# A minibinder for 2'-deoxynucleoside 5'-phosphate N-hydrolase 1

The surface covered by this binder comprises a helix bearing aromatic and basic side chains, the loops beside it and a partly hydrophobic stretch further along the chain. It belongs to 2'-deoxynucleoside 5'-phosphate N-hydrolase 1 from Candidatus Woesebacteria, possibly as one domain of that protein. All structures and binding effects described here are computed, not measured.

Target sequence: MKIYFAGSMVGEQNYFSGMWAIVKKLREQGHDVLTGFVIGLPYMPGYPVSNAWERDIPLLQECDAIVAEVSQPSTGVGIELGVAAVAFGKPALCLRHASLENERLSSLINQGPFEVAHYDENYSGSIEAVLQNFFMGLKTEGMINRETE

Starting binder sequence: MSKYKGRKVSKEVQIDGLEVFFEVIEESVKKGNFSEKFSEKFLKKAEKIVEKAIKRVKKMKPEDVTDRILLVAREEVGKAAKEVAKED

Modelled complex:
Amino acid sequence: MKIYFAGSMVGEQNYFSGMWAIVKKLREQGHDVLTGFVIGLPYMPGYPVSNAWERDIPLLQECDAIVAEVSQPSTGVGIELGVAAVAFGKPALCLRHASLENERLSSLINQGPFEVAHYDENYSGSIEAVLQNFFMGLKTEGMINRETE
Amino acid sequence: MSKYKGRKVSKEVQIDGLEVFFEVIEESVKKGNFSEKFSEKFLKKAEKIVEKAIKRVKKMKPEDVTDRILLVAREEVGKAAKEVAKED
Repeated sequence: MKIYFAGSMVGEQNYFSGMWAIVKKLREQGHDVLTGFVIGLPYMPGYPVSNAWERDIPLLQECDAIVAEVSQPSTGVGIELGVAAVAFGKPALCLRHASLENERLSSLINQGPFEVAHYDENYSGSIEAVLQNFFMGLKTEGMINRETE
Repeated sequence: MSKYKGRKVSKEVQIDGLEVFFEVIEESVKKGNFSEKFSEKFLKKAEKIVEKAIKRVKKMKPEDVTDRILLVAREEVGKAAKEVAKED
């Protein structure tokens, strides 16, 4: 599947290892991660970027699903989630670090059209389990919607 | 930023993160609209930064490994990108 990965490029960077662990697992499962450029490269003066919308909106429209790391609040990630899930109707998974399980999550994310799960990159299989649950849910809905053959 | 203590992570998590970080950067640069000169210089520097970070993690005691190592590597790669862009 083509997966748009969204994560914070600015501000707090204390979840960066979590973001890359999620991306690694997505790639291991055979997914094409569309937004690795955005999360890997800092903004640079003279960088030949036409327009952030022109760069990212086609990817949001092209993707099969969006996976977002939402432990740290990010305006950019929030916009990407809204465009993908609401404007383009893409399945959306929001992943928070398990250390935040007892902390309040933004109401627009928690109450929005997003699946929310927790991960801990230090626990073997944690990320794989939440991803597998999300992607199996997509297959199960498709299989449920099919007539018996 | 200077107050960030880092979350404890396993060596495997940190090494894997550093490896995929470089892989994604390499792919992103190849897909991007960058000059061949910028791409070659930047990727060479980024690879050295990541390799150095991986070697450091391998030598550390497991209890000393935190995700700050990947954060620092990302910052160093970012600085290298800016330096190479100015030369180009």

The 88-residue binder has an N-terminal loop and three helices. At each step, a script mutates the template, meaning the best design so far, and the variant is compared with it.

## The faces of helices 1 and 3

Step 1. The p.Asp16Gln, p.Gly78Trp mutant is expected to bind about as avidly as the template, which is kept. Binder Gln16 still lies against target Lys24 but lacks aspartate's salt bridge. In helix 3, where glycine only brushed target Pro42, tryptophan covers target Gly40, Leu41 and Pro42. The changes may cancel, or both may matter little.

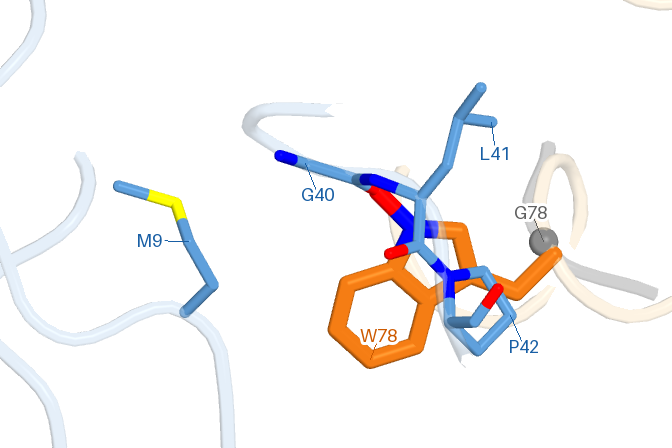
Close-up of p.Gly78Trp with target Gly40, Leu41 and Pro42, showing the old side chain in gray, the new in orange and target residues in blue. Only one of the repeated predictions is pictured each time, with dashes for its possible hydrogen bonds; some don't hold up in repeat predictions, and the text doesn't count them.

Step 2. The p.Val24Pro, p.Ser28Thr variant is predicted to bind less strongly and is dropped. Proline keeps valine's contact with target Trp20 but loses target Arg27, whose salt bridge to binder Glu27 also goes. Binder position 28 stays marginal. Proline cannot donate a backbone hydrogen bond and may distort helix 1, though it is not tested alone.

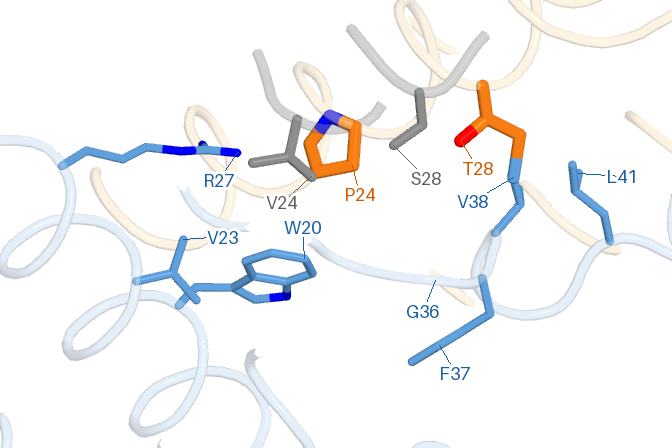
p.Val24Pro and p.Ser28Thr with target Trp20, Arg27, Phe37 and Val38.

Step 3. Following p.Leu70Met and p.Arg74Phe, predicted binding is essentially unaltered, so the template stays. Methionine touches target Phe16 and Trp20 as leucine did. Phenylalanine gives up arginine's hydrogen bond to the backbone of target Met9 and rests against target Met9, Phe16 and Ile39, perhaps an even trade of polar for hydrophobic contact.

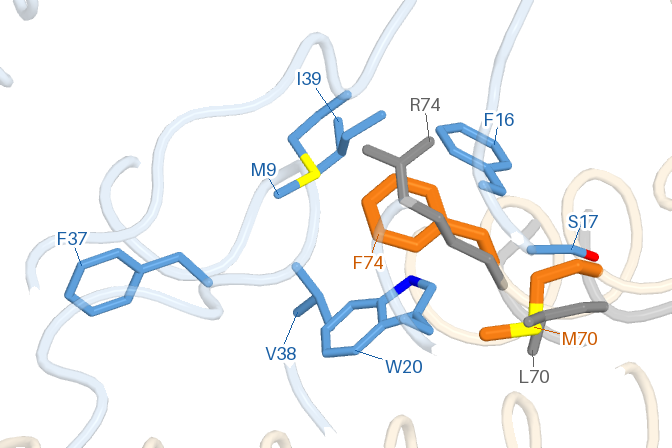
p.Arg74Phe and p.Leu70Met with target Met9, Phe16, Trp20 and Ile39.

## Near target Glu121 and Asn122

Step 4. The p.Ser10Ile, p.Ser28Asp, p.Asp67Asn, p.Ala81Phe mutant is expected to bind far less avidly and is discarded. In the template, binder Ser10 hydrogen-bonds through its backbone to target Asn122, binder Ala81 meets target Met44, and the other sites are peripheral. The variant cannot be placed reliably, so the cause is unresolved.

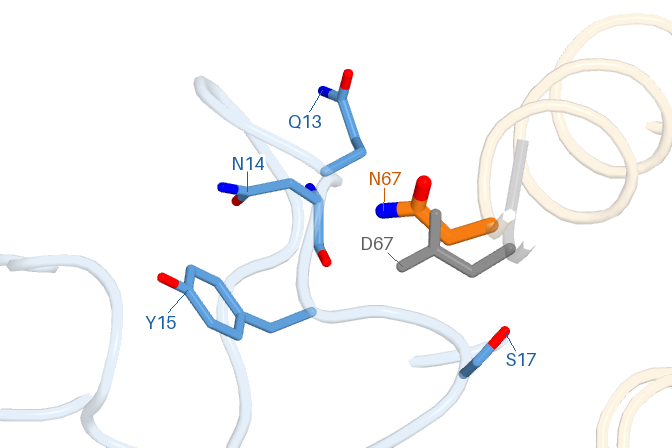
p.Asp67Asn, laid onto the earlier design's pose, with target Gln13, Asn14, Tyr15 and Ser17.

Step 5. The p.Val13Tyr variant is predicted to bind far less strongly and is rejected. Binder Val13 sits against target Glu121 early in helix 1, and with tyrosine there the complex has no dependable arrangement. A plausible inference is that this spot lacks room for an aromatic ring to fit comfortably.

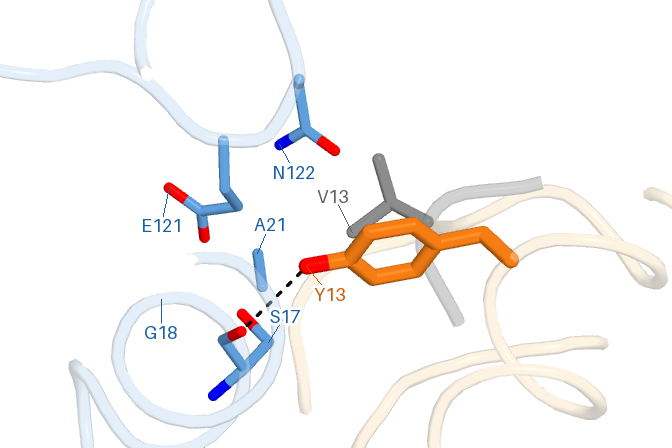
p.Val13Tyr with target Ser17, Gly18, Ala21, Glu121 and Asn122.

## Around target Phe16

Step 6. Following p.Leu70Gly, predicted binding is enhanced, and the variant becomes the template. Leucine lay against target Phe16 and Trp20, whereas glycine only grazes Phe16. Binder Leu18 now reaches that ring while binder Arg74 leaves it. The contacts do not readily explain the gain, though removing bulk may let the helices settle better.

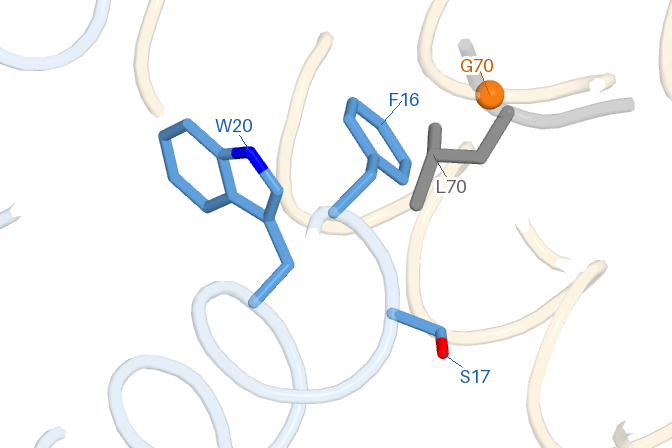
p.Leu70Gly with target Phe16, Ser17 and Trp20.

Step 7. The p.Phe21Leu, p.Phe42Gln, p.Arg74Glu, p.Ala85Tyr mutant is expected to bind less avidly and is set aside. Binder Leu21 keeps target Trp20 but loses Phe16, and binder Leu18 leaves Phe16 too. Binder Gln42 still touches target Leu41, binder Glu74 shifts from target Met9 to Phe16 and Ile39, and binder Tyr85 loses alanine's contact with target Tyr47. Poorer coverage of the target's aromatic rings may contribute.

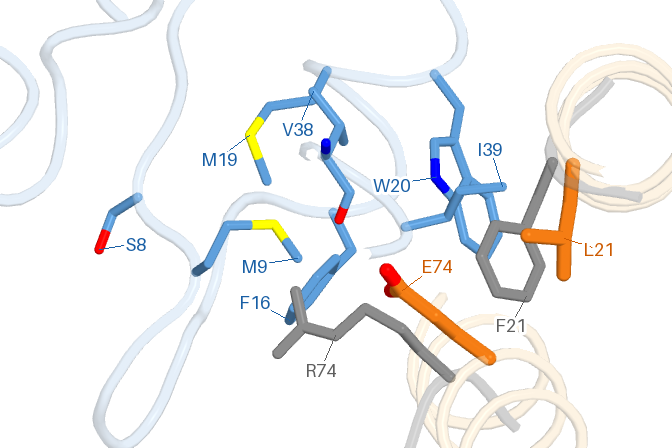
p.Arg74Glu and p.Phe21Leu with target Met9, Phe16, Trp20 and Ile39.

Step 8. The p.Tyr4Leu, p.Lys8Ser, p.Val9Leu, p.Ser28Tyr variant is predicted to bind less strongly and is not kept. Binder Leu4 loses tyrosine's light touch on target Asn14. Target Asn122 loses its hydrogen bonds to the binder backbone at positions 8 and 10, and its contact with position 9. Binder Tyr28 gains target Ile39, and binder Asp67 gains target Tyr15, Phe16 and Ser17, but these apparently do not offset the loosened loop.

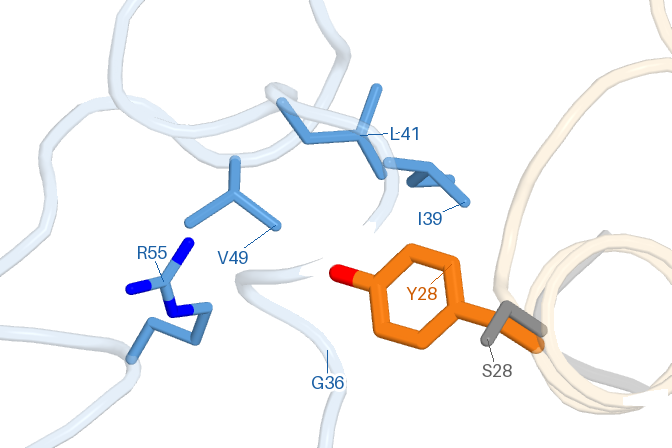
p.Ser28Tyr with target Gly36, Ile39 and Leu41.

Step 9. Following p.Met1Ile, p.Leu18Asp, p.Ile25Lys and p.Asp67Arg, predicted binding is greatly reduced, and the template stays. Previously, binder Met1 met target Glu12, binder Leu18 and Ile25 lay against target Phe16 and Leu41 respectively, and binder Asp67 skimmed the surface. No trustworthy complex emerges. Burying charge at the two hydrophobic helix sites could be costly.

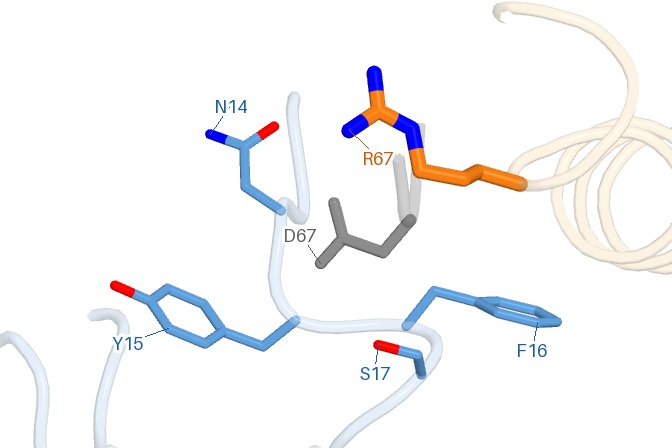
p.Asp67Arg, laid onto the earlier design's pose, with target Asn14, Tyr15, Phe16 and Ser17.

Step 10. The p.Glu23His, p.Arg74Gln mutant is expected to bind much as the template does and is not adopted. Histidine forfeits glutamate's salt bridge to target Arg27. Glutamine keeps arginine's contact with target Met9, adds a hydrogen bond to its backbone and reaches target Phe16, which may compensate.

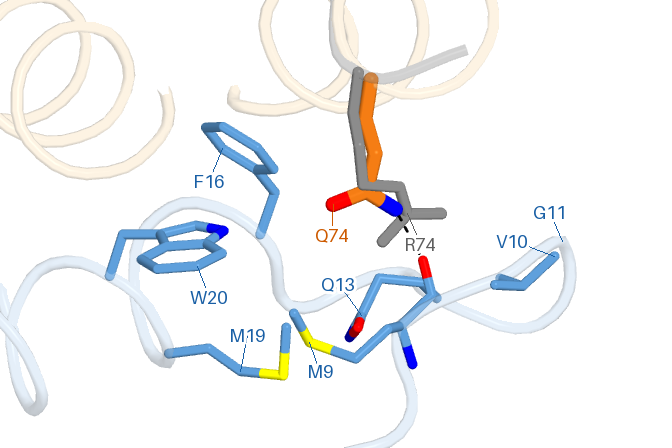
p.Arg74Gln with target Met9, Gln13 and Phe16.

## Helix 1 along the target helix

Step 11. The p.Asp16Glu, p.Gly17Ala variant is predicted to bind more strongly and becomes the template. Glutamate stays against target Lys24 without the salt bridge. Where glycine only grazed target Phe16 and Trp20, alanine nestles against Phe16 and Ser17, and binder Arg74 regains target Phe16. A methyl group may fill a gap, and both new residues favor helices, but their effects are not separated.

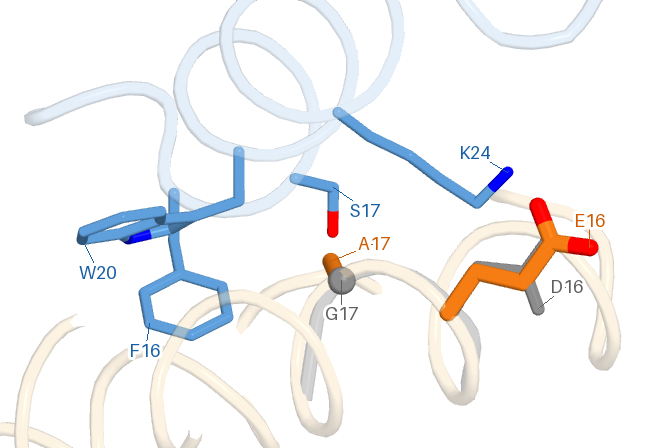
p.Gly17Ala and p.Asp16Glu with target Phe16, Ser17, Trp20 and Lys24.

Step 12. Following p.Phe21Met, predicted binding is about the same, and the template is retained. Methionine spans target Phe16 and Trp20 just as phenylalanine does, suggesting that a long, flexible hydrophobic chain can replace the ring.

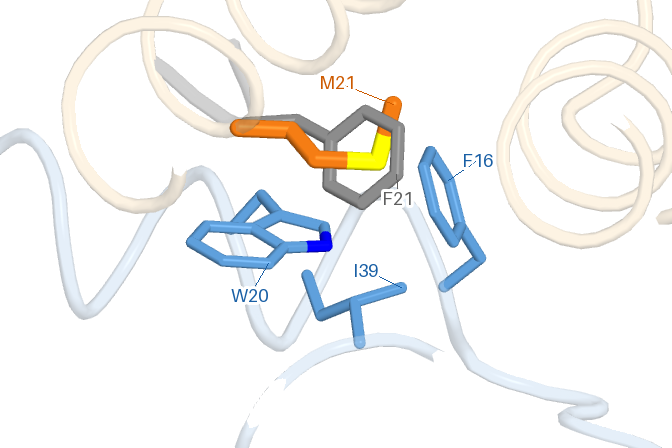
p.Phe21Met with target Phe16, Trp20 and Ile39.

Step 13. The p.Lys8Ile, p.Glu16Phe, p.Glu27Ala, p.Phe42Gln mutant is expected to bind far less avidly and is discarded. In the template, these binder sites meet target Asn122, Lys24, Arg27 and Leu41, respectively. The variant's position on the target is uncertain. Removing acids opposite basic residues may hurt, but no single mutation can be blamed.

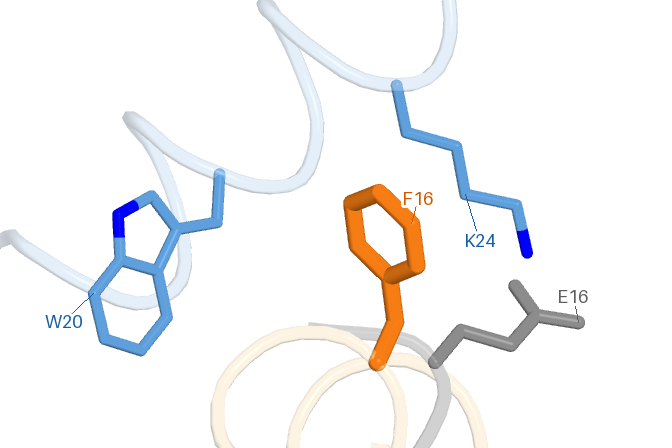
p.Glu16Phe with target Trp20 and Lys24.

Step 14. The p.Gln14Glu variant is predicted to bind about as strongly, leaving the template in place. Glutamine's hydrogen bond to target Ser17 gives way to a glancing contact. Binder Arg7 picks up a hydrogen bond to that serine, possibly making up the difference.

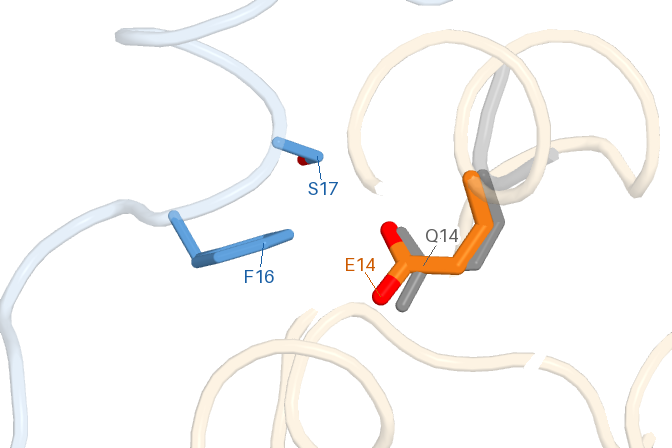
p.Gln14Glu with target Phe16 and Ser17.

Step 15. Following p.Arg7Glu and p.Phe21Ala, predicted binding is reduced, and the variant is dropped. Binder Glu7 still touches target Tyr15 and His97 but loses arginine's hydrogen bond to His97 and salt bridge to target Glu121. Binder Ala21 reaches target Trp20 but no longer Phe16. Either the charge reversal or the lost hydrophobic cover could be responsible.

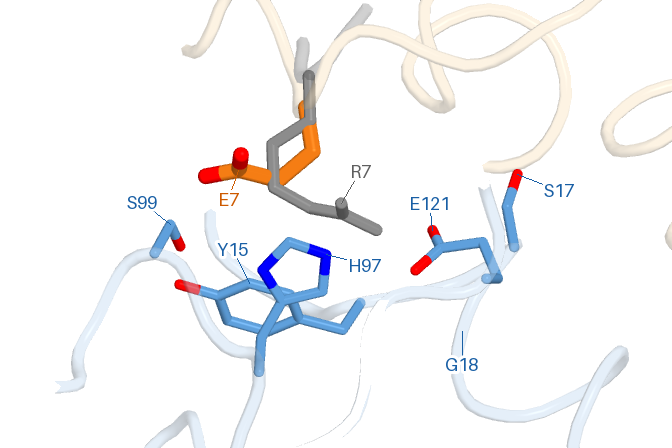
p.Arg7Glu with target Tyr15, His97 and Glu121.

## Helix 3 and the flanking loops

Step 16. The p.Gly78Ile mutant is expected to bind about as avidly as the template, which stays. Neither glycine nor isoleucine makes lasting contact with the target here. Together with the tryptophan in step 1, this suggests that binder position 78 is permissive.

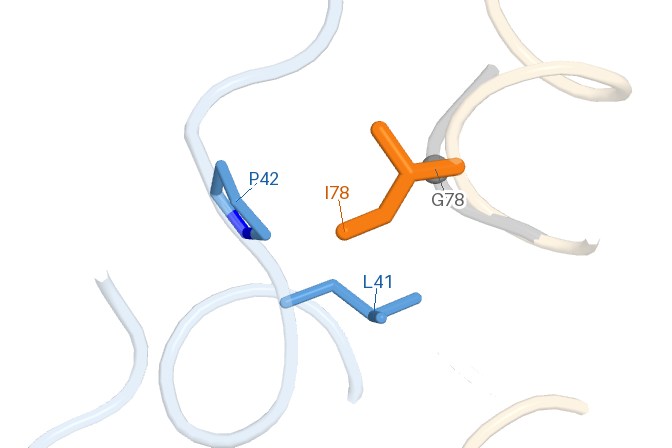
p.Gly78Ile with target Leu41 and Pro42.

Step 17. The p.Ile25Val, p.Ser28Glu, p.Asp67Asn, p.Arg74Lys variant is predicted to bind less strongly and is rejected. Binder Val25 loses a faint contact with target Ile39, position 28 remains marginal, and binder Asn67 gains a hydrogen bond to target Asn14's backbone. Lysine touches target Gln13 and Phe16 but lacks arginine's bond to target Met9. The bond from binder Gln14 to target Ser17 also goes. These scattered changes identify no clear cause.

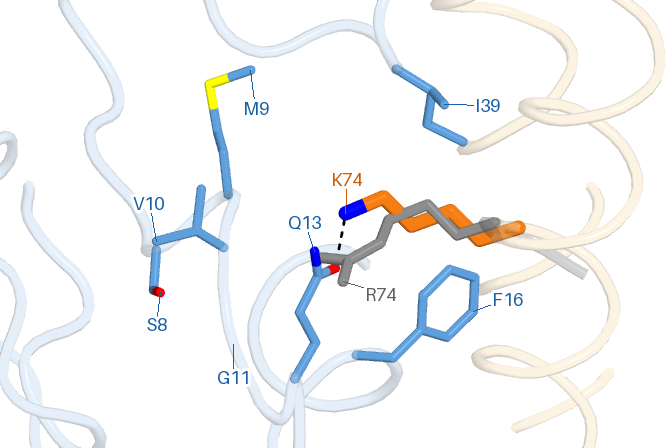
p.Arg74Lys with target Met9, Gln13 and Phe16.

Step 18. Following p.Val20Thr, p.Phe21Met, p.Arg74Lys and p.Ala81Tyr, predicted binding is enhanced, making this the template. Threonine keeps target Trp20 and Lys24 but loses Val23, and methionine keeps target Phe16 and Trp20. Lysine this time preserves the bond to target Met9 and the contact with Phe16, adding Gly40. Where alanine merely brushed target Leu41, tyrosine lies across Leu41, Pro42 and Met44 and hydrogen-bonds to the backbone of target Tyr47. Its ring and hydroxyl suit this loop and may explain the gain, although the mutation is not isolated.

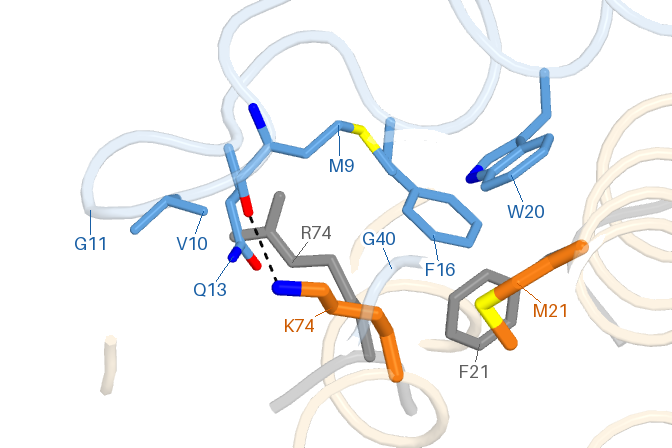
p.Arg74Lys and p.Phe21Met with target Met9, Phe16, Trp20 and Gly40.

Step 19. The p.Val13Phe, p.Glu16Ser, p.Asn33Ile, p.Phe34Glu mutant is expected to bind far less avidly and is not kept. Binder Phe13 still meets target Glu121, and binder Ser16 hydrogen-bonds to target Lys24, which glutamate only leaned against. Binder Glu34 abandons target Tyr47 and Pro48, which binder Ile33 now contacts, while binder Phe38 also loses Tyr47. Disrupted aromatic packing may contribute, as may the ring at position 13, echoing step 5.

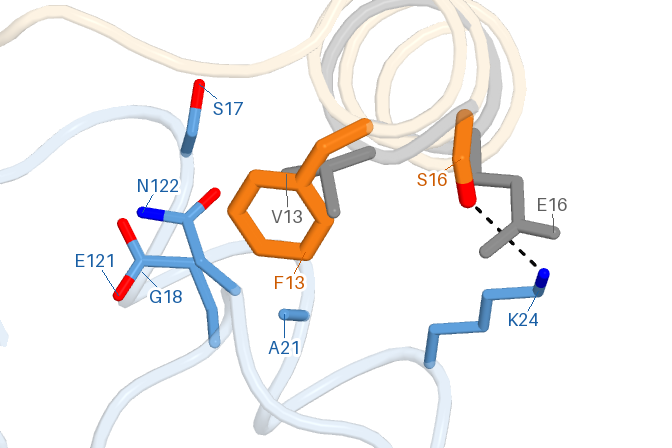
p.Val13Phe and p.Glu16Ser with target Ser17, Lys24, Glu121 and Asn122.

## The interface as a whole

The best design comes from step 18 and carries p.Asp16Glu, p.Gly17Ala, p.Val20Thr, p.Phe21Met, p.Leu70Gly, p.Arg74Lys and p.Ala81Tyr. It is predicted to bind far better than the starting design, with a confidently modelled interface.

Final binder sequence: MSKYKGRKVSKEVQIEALETMFEVIEESVKKGNFSEKFSEKFLKKAEKIVEKAIKRVKKMKPEDVTDRIGLVAKEEVGKAYKEVAKED

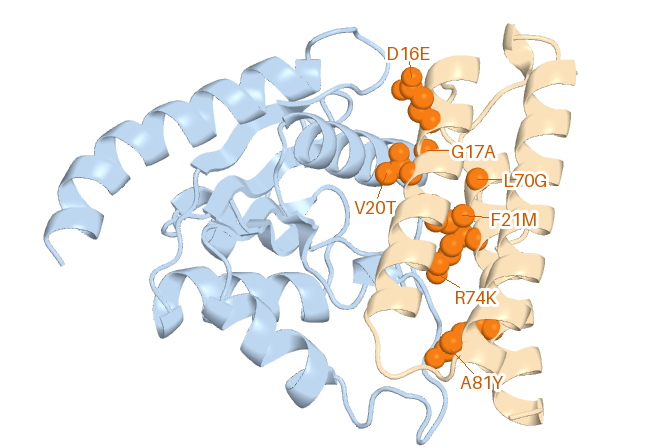
The whole final complex, with the target pale blue, the binder pale orange and side chains that differ from the start as orange spheres.

The predictions favor closely fitted hydrophobic cover for target Phe16 and Trp20: alanine at binder position 17, phenylalanine or methionine at 21, valine at 24, and glycine rather than leucine at 70. Along the target loop from Leu41 to Pro48, they favor designs with binder Ile25, Phe34, Phe38, Phe42 and Tyr81, although these are not tested singly.

At the polar edges, favored designs keep binder Arg7 beside target His97 and Glu121, the backbone of binder positions 8 and 10 bonded to target Asn122, and acids facing target Lys24 and Arg27. The salt bridges from binder positions 16 and 23 appear dispensable. Binder position 74 accommodates several side chains that reach target Met9 and Phe16, and position 78 seems to offer little.

The clearest thing the predictions disfavor is an aromatic ring in place of binder Val13. With less certainty, because these mutations come in groups, they also disfavor proline within helix 1, an acid at binder position 7, shorter side chains at 21, and charges at the hydrophobic positions 18, 25 and 34.